Q: The target is a DUF6883 domain-containing protein from Sphingomonas: MARLSGGRLISEAKVTDYLLNPAHAVGRSKAAFFERFGFSVDRPVELLEALLAHPEANAVVDVAESAYGIKSVVQCRLDTPDGRNPCVRSVWFLETGSRLQRLVTAYPFQGG

The starting binder is a nanobody, numbered sequentially along its chain: EVQLVESGGGLVQAGGSLRLSCVASGISVNFLPVAWYRQPPGNERDWVATIDDDYIAPADSVKGRFTVSRDNAKNTLYLQMNSLEPEDTATYYCWDEIFNIWGQGTLVTVSS

Co-folded model of the target and the binder:
Amino acid sequence: MARLSGGRLISEAKVTDYLLNPAHAVGRSKAAFFERFGFSVDRPVELLEALLAHPEANAVVDVAESAYGIKSVVQCRLDTPDGRNPCVRSVWFLETGSRLQRLVTAYPFQGG
Amino acid sequence: EVQLVESGGGLVQAGGSLRLSCVASGISVNFLPVAWYRQPPGNERDWVATIDDDYIAPADSVKGRFTVSRDNAKNTLYLQMNSLEPEDTATYYCWDEIFNIWGQGTLVTVSS
């Protein structure tokens, strides 16, 4: 399980309405994190491209299977506009029967 | 079908403790990124805490008082609430980020 397989899908709404939305109840702590490293909802493509590239540069560190699909976790270095490139986990879901990995979430990871 | 069911709510005196359960069915709880929310009477839902694999993040308002844990054998997530205050009175919900599923809620009332 070296790398995430298949095509990747991130909805723009995942970025603008959740990961970079300080008003989103679940996502606002994640939005604060990404903003500290130079991402902005005014430039959503930067986070979109960074998260699309994250599985290309980093290995899958965890896989969980279910009847509904496969969850894969990619770790670590995320390219950020400020160049500090923190360790991030991105979580991807491959629905049963699909060829596209959908981004579920991303969050900071400290440790290992 | 994936379902989440909360339980463990009740009436407790200020300073007391209570443990809420979120039982998953149809999928392993270890698969799900879950958040706890609460809705105080007459107010909007507020985020309480998130757990996804090793990532655990409580909201600032409950940090140090509430903890989240997982029991894979019982397919259950727990919210341990200590040092309860009347402002913790709310209906508590668990929410799954992959499938966007909410439980029905469990009422916690904290009396002075």

A: All the structures and binding effects here are computed predictions, not measurements.

Q: Is a variant with Y55P in CDR2 and E97K in CDR3 likely to gain or lose affinity?

A: It is predicted to lose affinity. Proline replaces an aromatic ring and restricts the backbone, while lysine reverses a charge. Neither design has a reliable pose on the target, so contacts cannot explain the loss. The starting design remains the template, the best so far on which each variant is built.

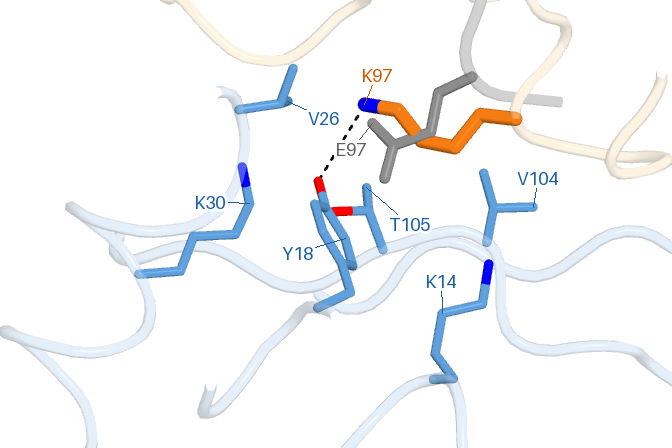
E97K is shown with the old side chain in gray, the new one in orange, and target residues including Lys14, Tyr18 and Lys30 in blue. Throughout, dashed lines are the polar contacts of just the one model drawn; the text counts only contacts that most of the models share.

Q: Could D52N and Y55D, both in CDR2, cost the binder some of its grip?

A: Yes, the predicted grip loosens. The pair moves a negative charge along the loop and removes a ring, but the placement is too uncertain to say which matters.

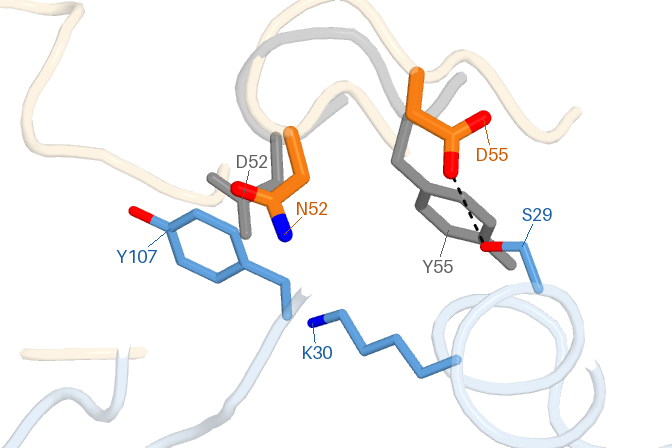
D52N and Y55D appear with target Ser29, Lys30 and Tyr107, the template overlaid on the variant's pose.

Q: Do D52E and A57S in CDR2, with F99L in CDR3, improve affinity?

A: No, computed affinity is about steady, so the template stays. These mutations lengthen an acid, add a hydroxyl and trade an aromatic side chain for an aliphatic one, without producing a clear binding mode.

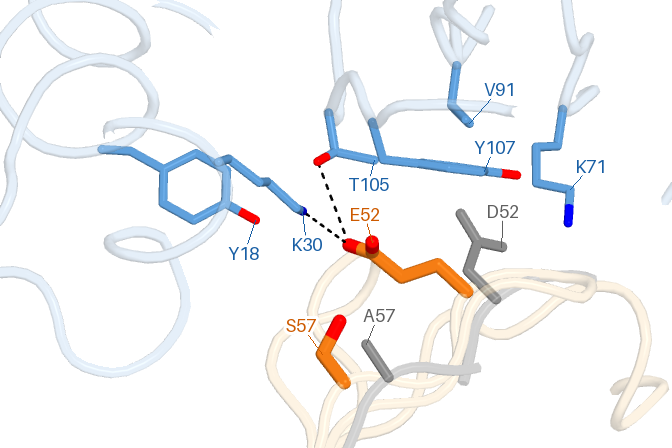
D52E and A57S are shown with target Tyr18, Lys30, Thr105 and Tyr107.

Q: How would you classify N30I and F31I in CDR1, with I98V in CDR3: affinity-enhancing, affinity-reducing or neutral?

A: Affinity-reducing, by prediction. CDR1 gets two branched hydrophobic side chains and position 98 loses a carbon. With no trustworthy pose, the cause stays open.

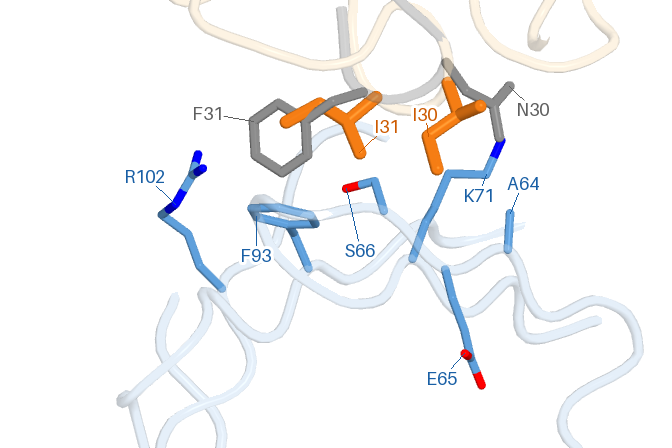
F31I and N30I appear with target Ala64, Ser66, Lys71 and Phe93, the template overlaid on the variant's pose.

Q: Would F31Q, D52N and E97F, one in each CDR, count as affinity maturation?

A: No, they are expected to erode affinity. They remove two acids and a CDR1 ring, and add a ring to CDR3. The docking is still unresolved, so no contact can be blamed.

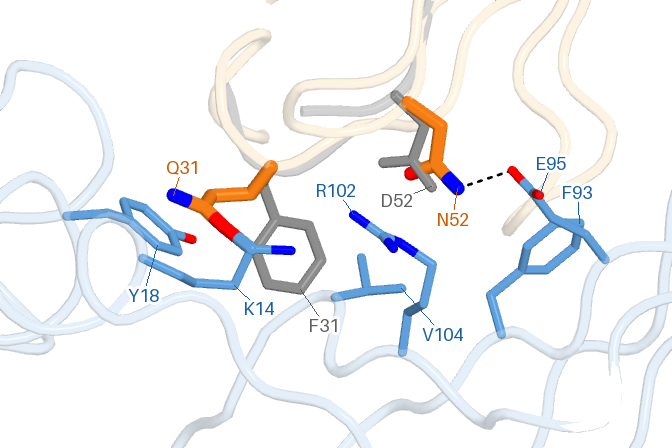
F31Q and D52N appear with target Tyr18, Phe93 and Arg102, the template overlaid on the variant's pose.

Q: Do N30Q and F31Y in CDR1, with D54W in CDR2, improve or worsen binding?

A: They worsen predicted binding. The CDR1 mutations are conservative, whereas D54W puts a bulky indole in place of a small acid. Their effects cannot be separated, and the pose remains doubtful.

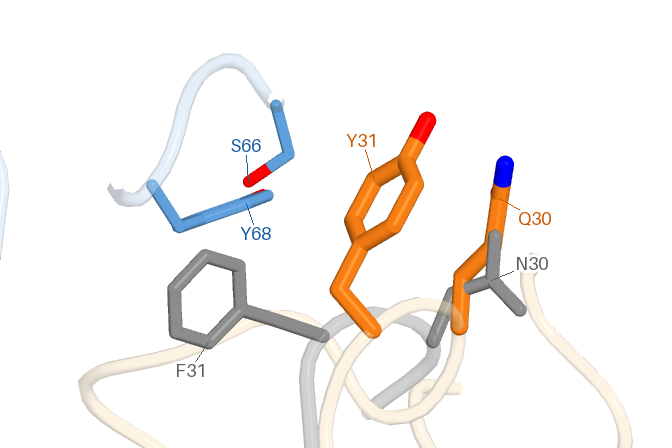
F31Y and N30Q appear with target Ser66 and Tyr68, the template overlaid on the variant's pose.

Q: Is D54W likely to gain or lose affinity alongside I27F in CDR1 and D53N in CDR2?

A: That variant is predicted to lose affinity. It removes two adjacent acids and adds two aromatic side chains. Both variants with D54W fare poorly, though neither isolates it or shows reliably where it sits.

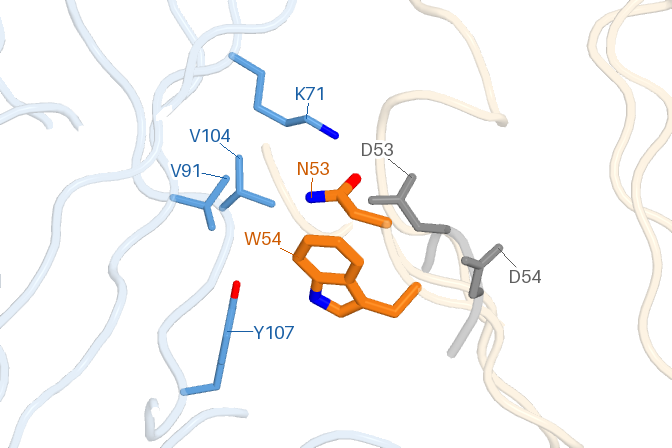
D53N and D54W appear with target Lys71, Val91 and Tyr107, the template overlaid on the variant's pose.

Q: Could D52Y in CDR2, with I98V and F99T in CDR3, weaken the binder's grip?

A: Yes, the modelled grip loosens. CDR2 trades an acid for a ring and CDR3 gives up hydrophobic bulk. Either might matter, but there are no dependable contacts to compare.

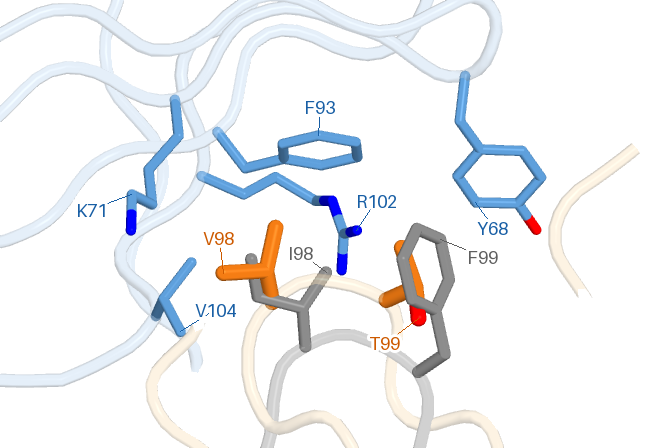
I98V and F99T are shown with target Tyr68, Phe93 and Val104.

Q: Does pairing V29A in CDR1 with D52E improve affinity?

A: Yes, predicted affinity improves, and this variant becomes the template. The binder now has a well-defined pose. Its Glu52 forms a salt bridge with target Lys30 and a backbone hydrogen bond to target Tyr107, while its Ala29 makes no consistent contact.

Glutamate reaches one carbon farther than aspartate, which plausibly helps it meet the lysine. Yet D52E brings no gain alongside A57S and F99L, so V29A may contribute, perhaps by reshaping CDR1.

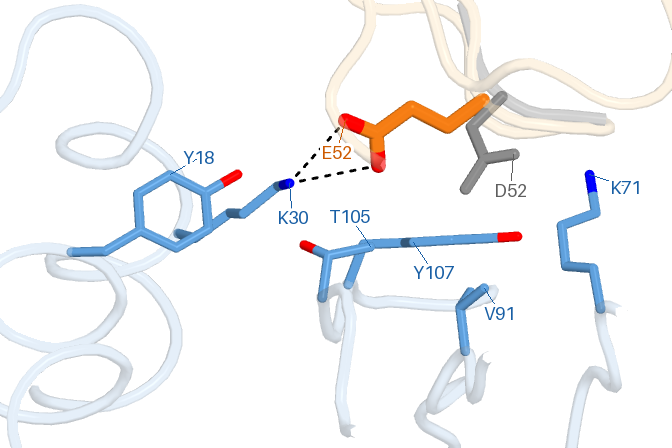
D52E is shown with target Tyr18, Lys30, Thr105 and Tyr107.

Q: Is the variant with N30D, E52A and F99L affinity-enhancing, affinity-reducing or neutral?

A: It is computed to be affinity-reducing, and the pose becomes uncertain again. In the template, binder Asn30 grazes target Lys71, and binder Phe99 rests against target Tyr68 and Phe93. Alanine at position 52 cannot keep the salt bridge to target Lys30, a likely cause, though not an isolated one.

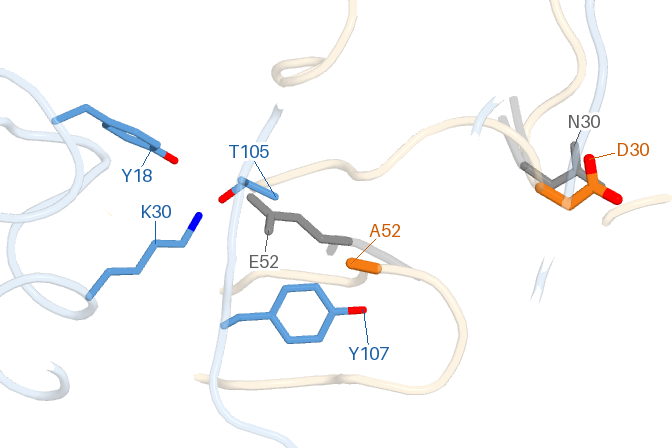
E52A and N30D are shown with target Tyr18, Lys30, Thr105 and Tyr107.

Q: Would G26Y in CDR1, together with E52W and I98E, mature affinity?

A: No, predicted affinity erodes sharply, and no clear pose survives. The template's Gly26 only brushes target Tyr68, but its Ile98 lies against target Lys71, Phe93 and Val104, with a backbone hydrogen bond to target Arg102. Burying a charge in that largely hydrophobic patch is probably costly, and tryptophan at position 52 also forfeits the salt bridge.

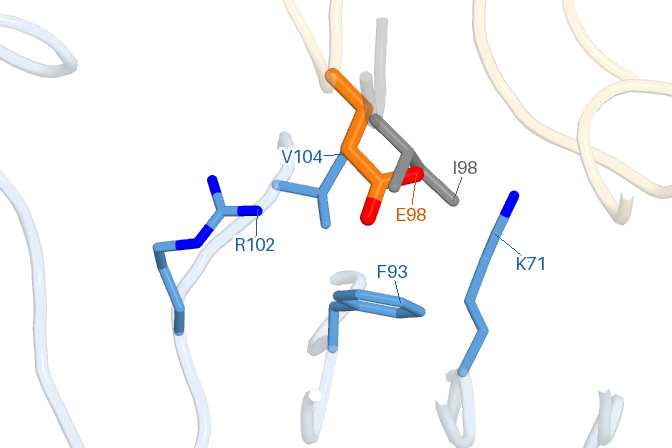
I98E is shown with target Lys71, Phe93, Arg102 and Val104.

Q: Do L32I and P33V in CDR1, with F99L, improve or worsen binding?

A: They greatly improve predicted binding, and all three enter the template. The pose shifts. Where binder Leu32 has no lasting contact, Ile32 sits against target Lys71 and Phe93. Binder Val33 presses on target Val104, which Pro33 only skims. Binder Leu99 keeps target Tyr68 but gives up Phe93.

Elsewhere, binder Ile27 moves from target Ser66 to Tyr68, packing there and taking over a backbone hydrogen bond from binder Glu1. Binder Asn30 gains a hydrogen bond to the backbone of target Glu65, and binder Phe31 leaves target Ala64. Better coverage of the hydrophobic patch by CDR1 may explain the gain, but no single mutation can take the credit.

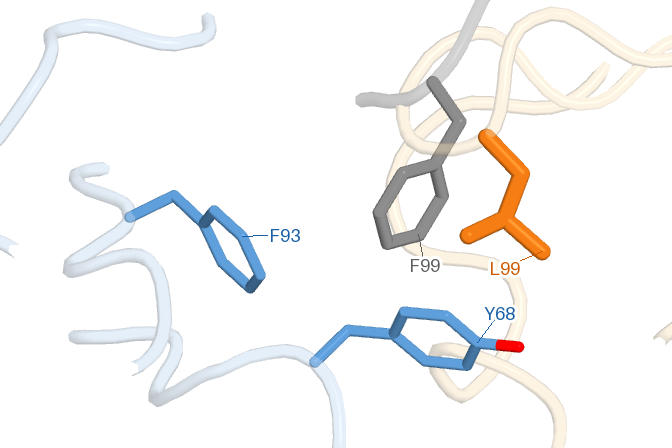
F99L is shown with target Tyr68 and Phe93.

Q: Is a variant with I27V, S28N and N30S, all in CDR1, likely to gain or lose affinity?

A: It is predicted to lose a great deal. Binder Val27 lacks the packing and backbone hydrogen bond that Ile27 has with target Tyr68, and only grazes target Ser66. Position 28 loses its light touch on both. Binder Ser30 makes a backbone hydrogen bond to target Lys71, replacing the bond to target Glu65.

Binder Phe31 now leans on target Ala64, Ser66 and Lys71, but binder Ile32 leaves target Lys71 and Phe93, and binder Thr50 leaves target Val26. The rearranged loop seems to sacrifice more useful packing than it gains.

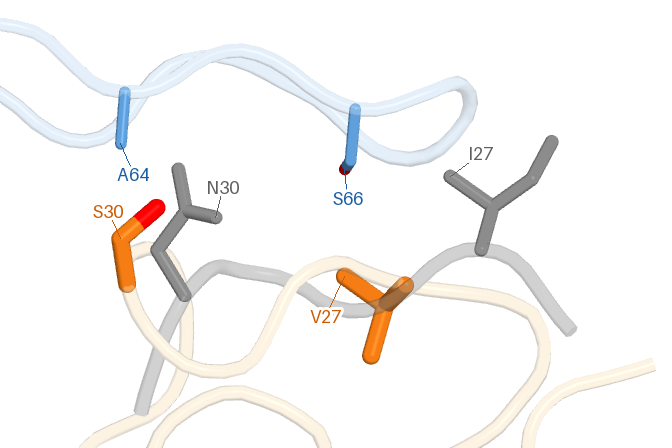
N30S and I27V appear with target Ala64 and Ser66, the template overlaid on the variant's pose.

Q: Could S28N, with I56L in CDR2, cost the binder some grip?

A: Yes, the grip is expected to loosen. Binder Asn28 still brushes target Ser66 but no longer Tyr68, and binder Ile27 loses its backbone hydrogen bond to that tyrosine. Position 56 has no persistent contact in either form, so the disturbance in CDR1 is the likelier explanation.

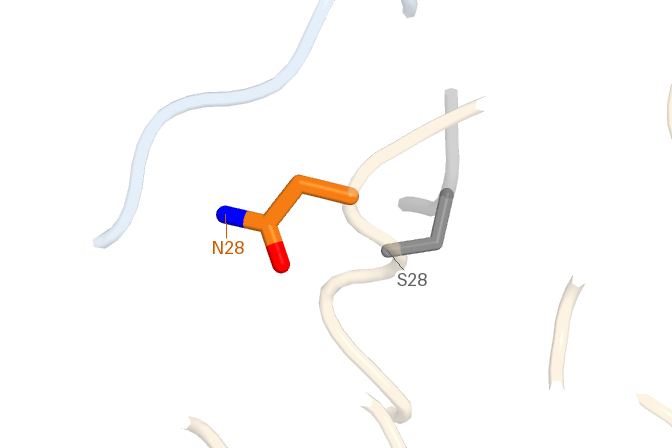
S28N appears with the template overlaid on the variant's pose and no target residue near enough to draw.

Q: Do I32L in CDR1, with E52T and P58Y in CDR2, improve affinity?

A: No, computed affinity drops steeply, and the placement becomes unreliable. The template's Glu52 pairs with target Lys30, hydrogen-bonds to target Tyr18 and Thr105, and packs against that threonine. A shorter, uncharged side chain is unlikely to sustain this network. I32L may also spoil the fit against target Lys71 and Phe93, while binder Pro58 has no regular contact to lose.

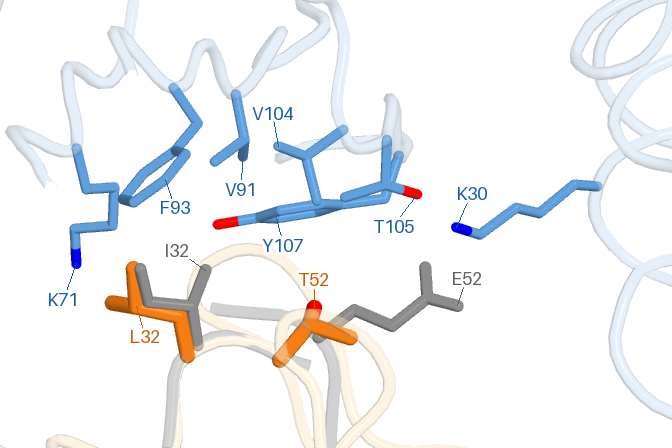
E52T and I32L appear with target Lys30, Lys71, Phe93 and Thr105, the variant overlaid on the template's pose.

Q: How would you classify G26P and N30S in CDR1, with A57S in CDR2?

A: Affinity-enhancing, by prediction, and all three join the template. Binder Pro26, like the glycine it replaces, has no stable target contact. Binder Ser30 gives up the hydrogen bond to target Glu65 and lightly touches target Tyr68, while binder Ser57 newly skims target Val26.

Target Tyr68 loses its contacts with binder Val2 and Ile27 but gains a backbone hydrogen bond with binder Ser28. Binder Tyr55 also settles against target Pro108. Proline may stiffen CDR1 in a useful shape, but these contacts do not clearly explain the gain.

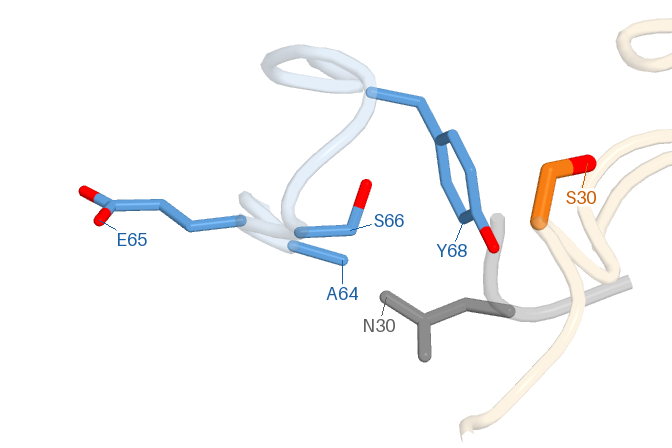
N30S is shown with target Ala64, Glu65, Ser66 and Tyr68.

Q: Which design is best overall?

A: The current template, which is predicted to bind far better than the start and has a confidently modelled interface. It carries G26P, V29A, N30S, L32I, P33V, D52E, A57S and F99L.

Its sequence is: EVQLVESGGGLVQAGGSLRLSCVASPISASFIVVAWYRQPPGNERDWVATIEDDYISPADSVKGRFTVSRDNAKNTLYLQMNSLEPEDTATYYCWDEILNIWGQGTLVTVSS

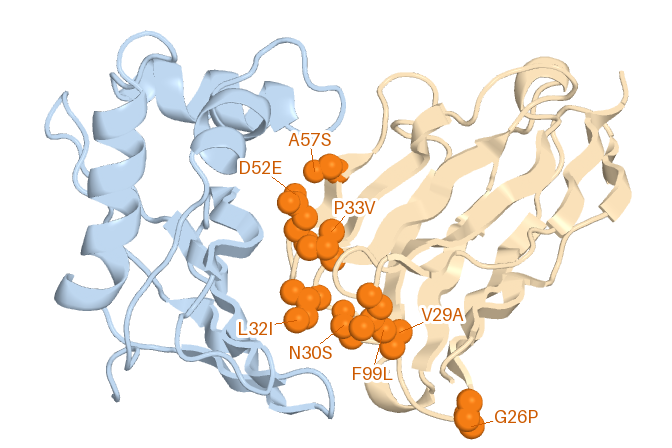
The whole complex shows the target in pale blue and the binder in pale orange, with side chains that differ from the start as orange spheres.

Q: What does this target want from a binder?

A: The predictions favor acids facing its basic residues. Binder Glu52 reaches target Lys30, Tyr18 and Thr105. Binder Asp53 forms salt bridges with target Lys71 and Arg89 and contacts Val91 and Tyr107, despite lying near the like charge of target Asp62. Binder Asp54 also pairs with target Arg89, and framework Asp60 with target Arg28.

They also favor branched hydrophobic side chains over the target's strands, with binder Ile32, Val33 and Ile98 around target Phe93 and Val104. At the target's loops, binder Leu99 and a CDR1 backbone hydrogen bond hold Tyr68, while binder Trp47 and Thr50 cover Val26. Binder Tyr55 lays its ring against target Lys30, Tyr107 and Pro108.

The predictions argue against replacing binder Glu52 with an uncharged residue, putting an acid at position 98, or altering CDR1 so that its backbone lets go of target Tyr68. Since every variant combines mutations, these preferences remain inferences.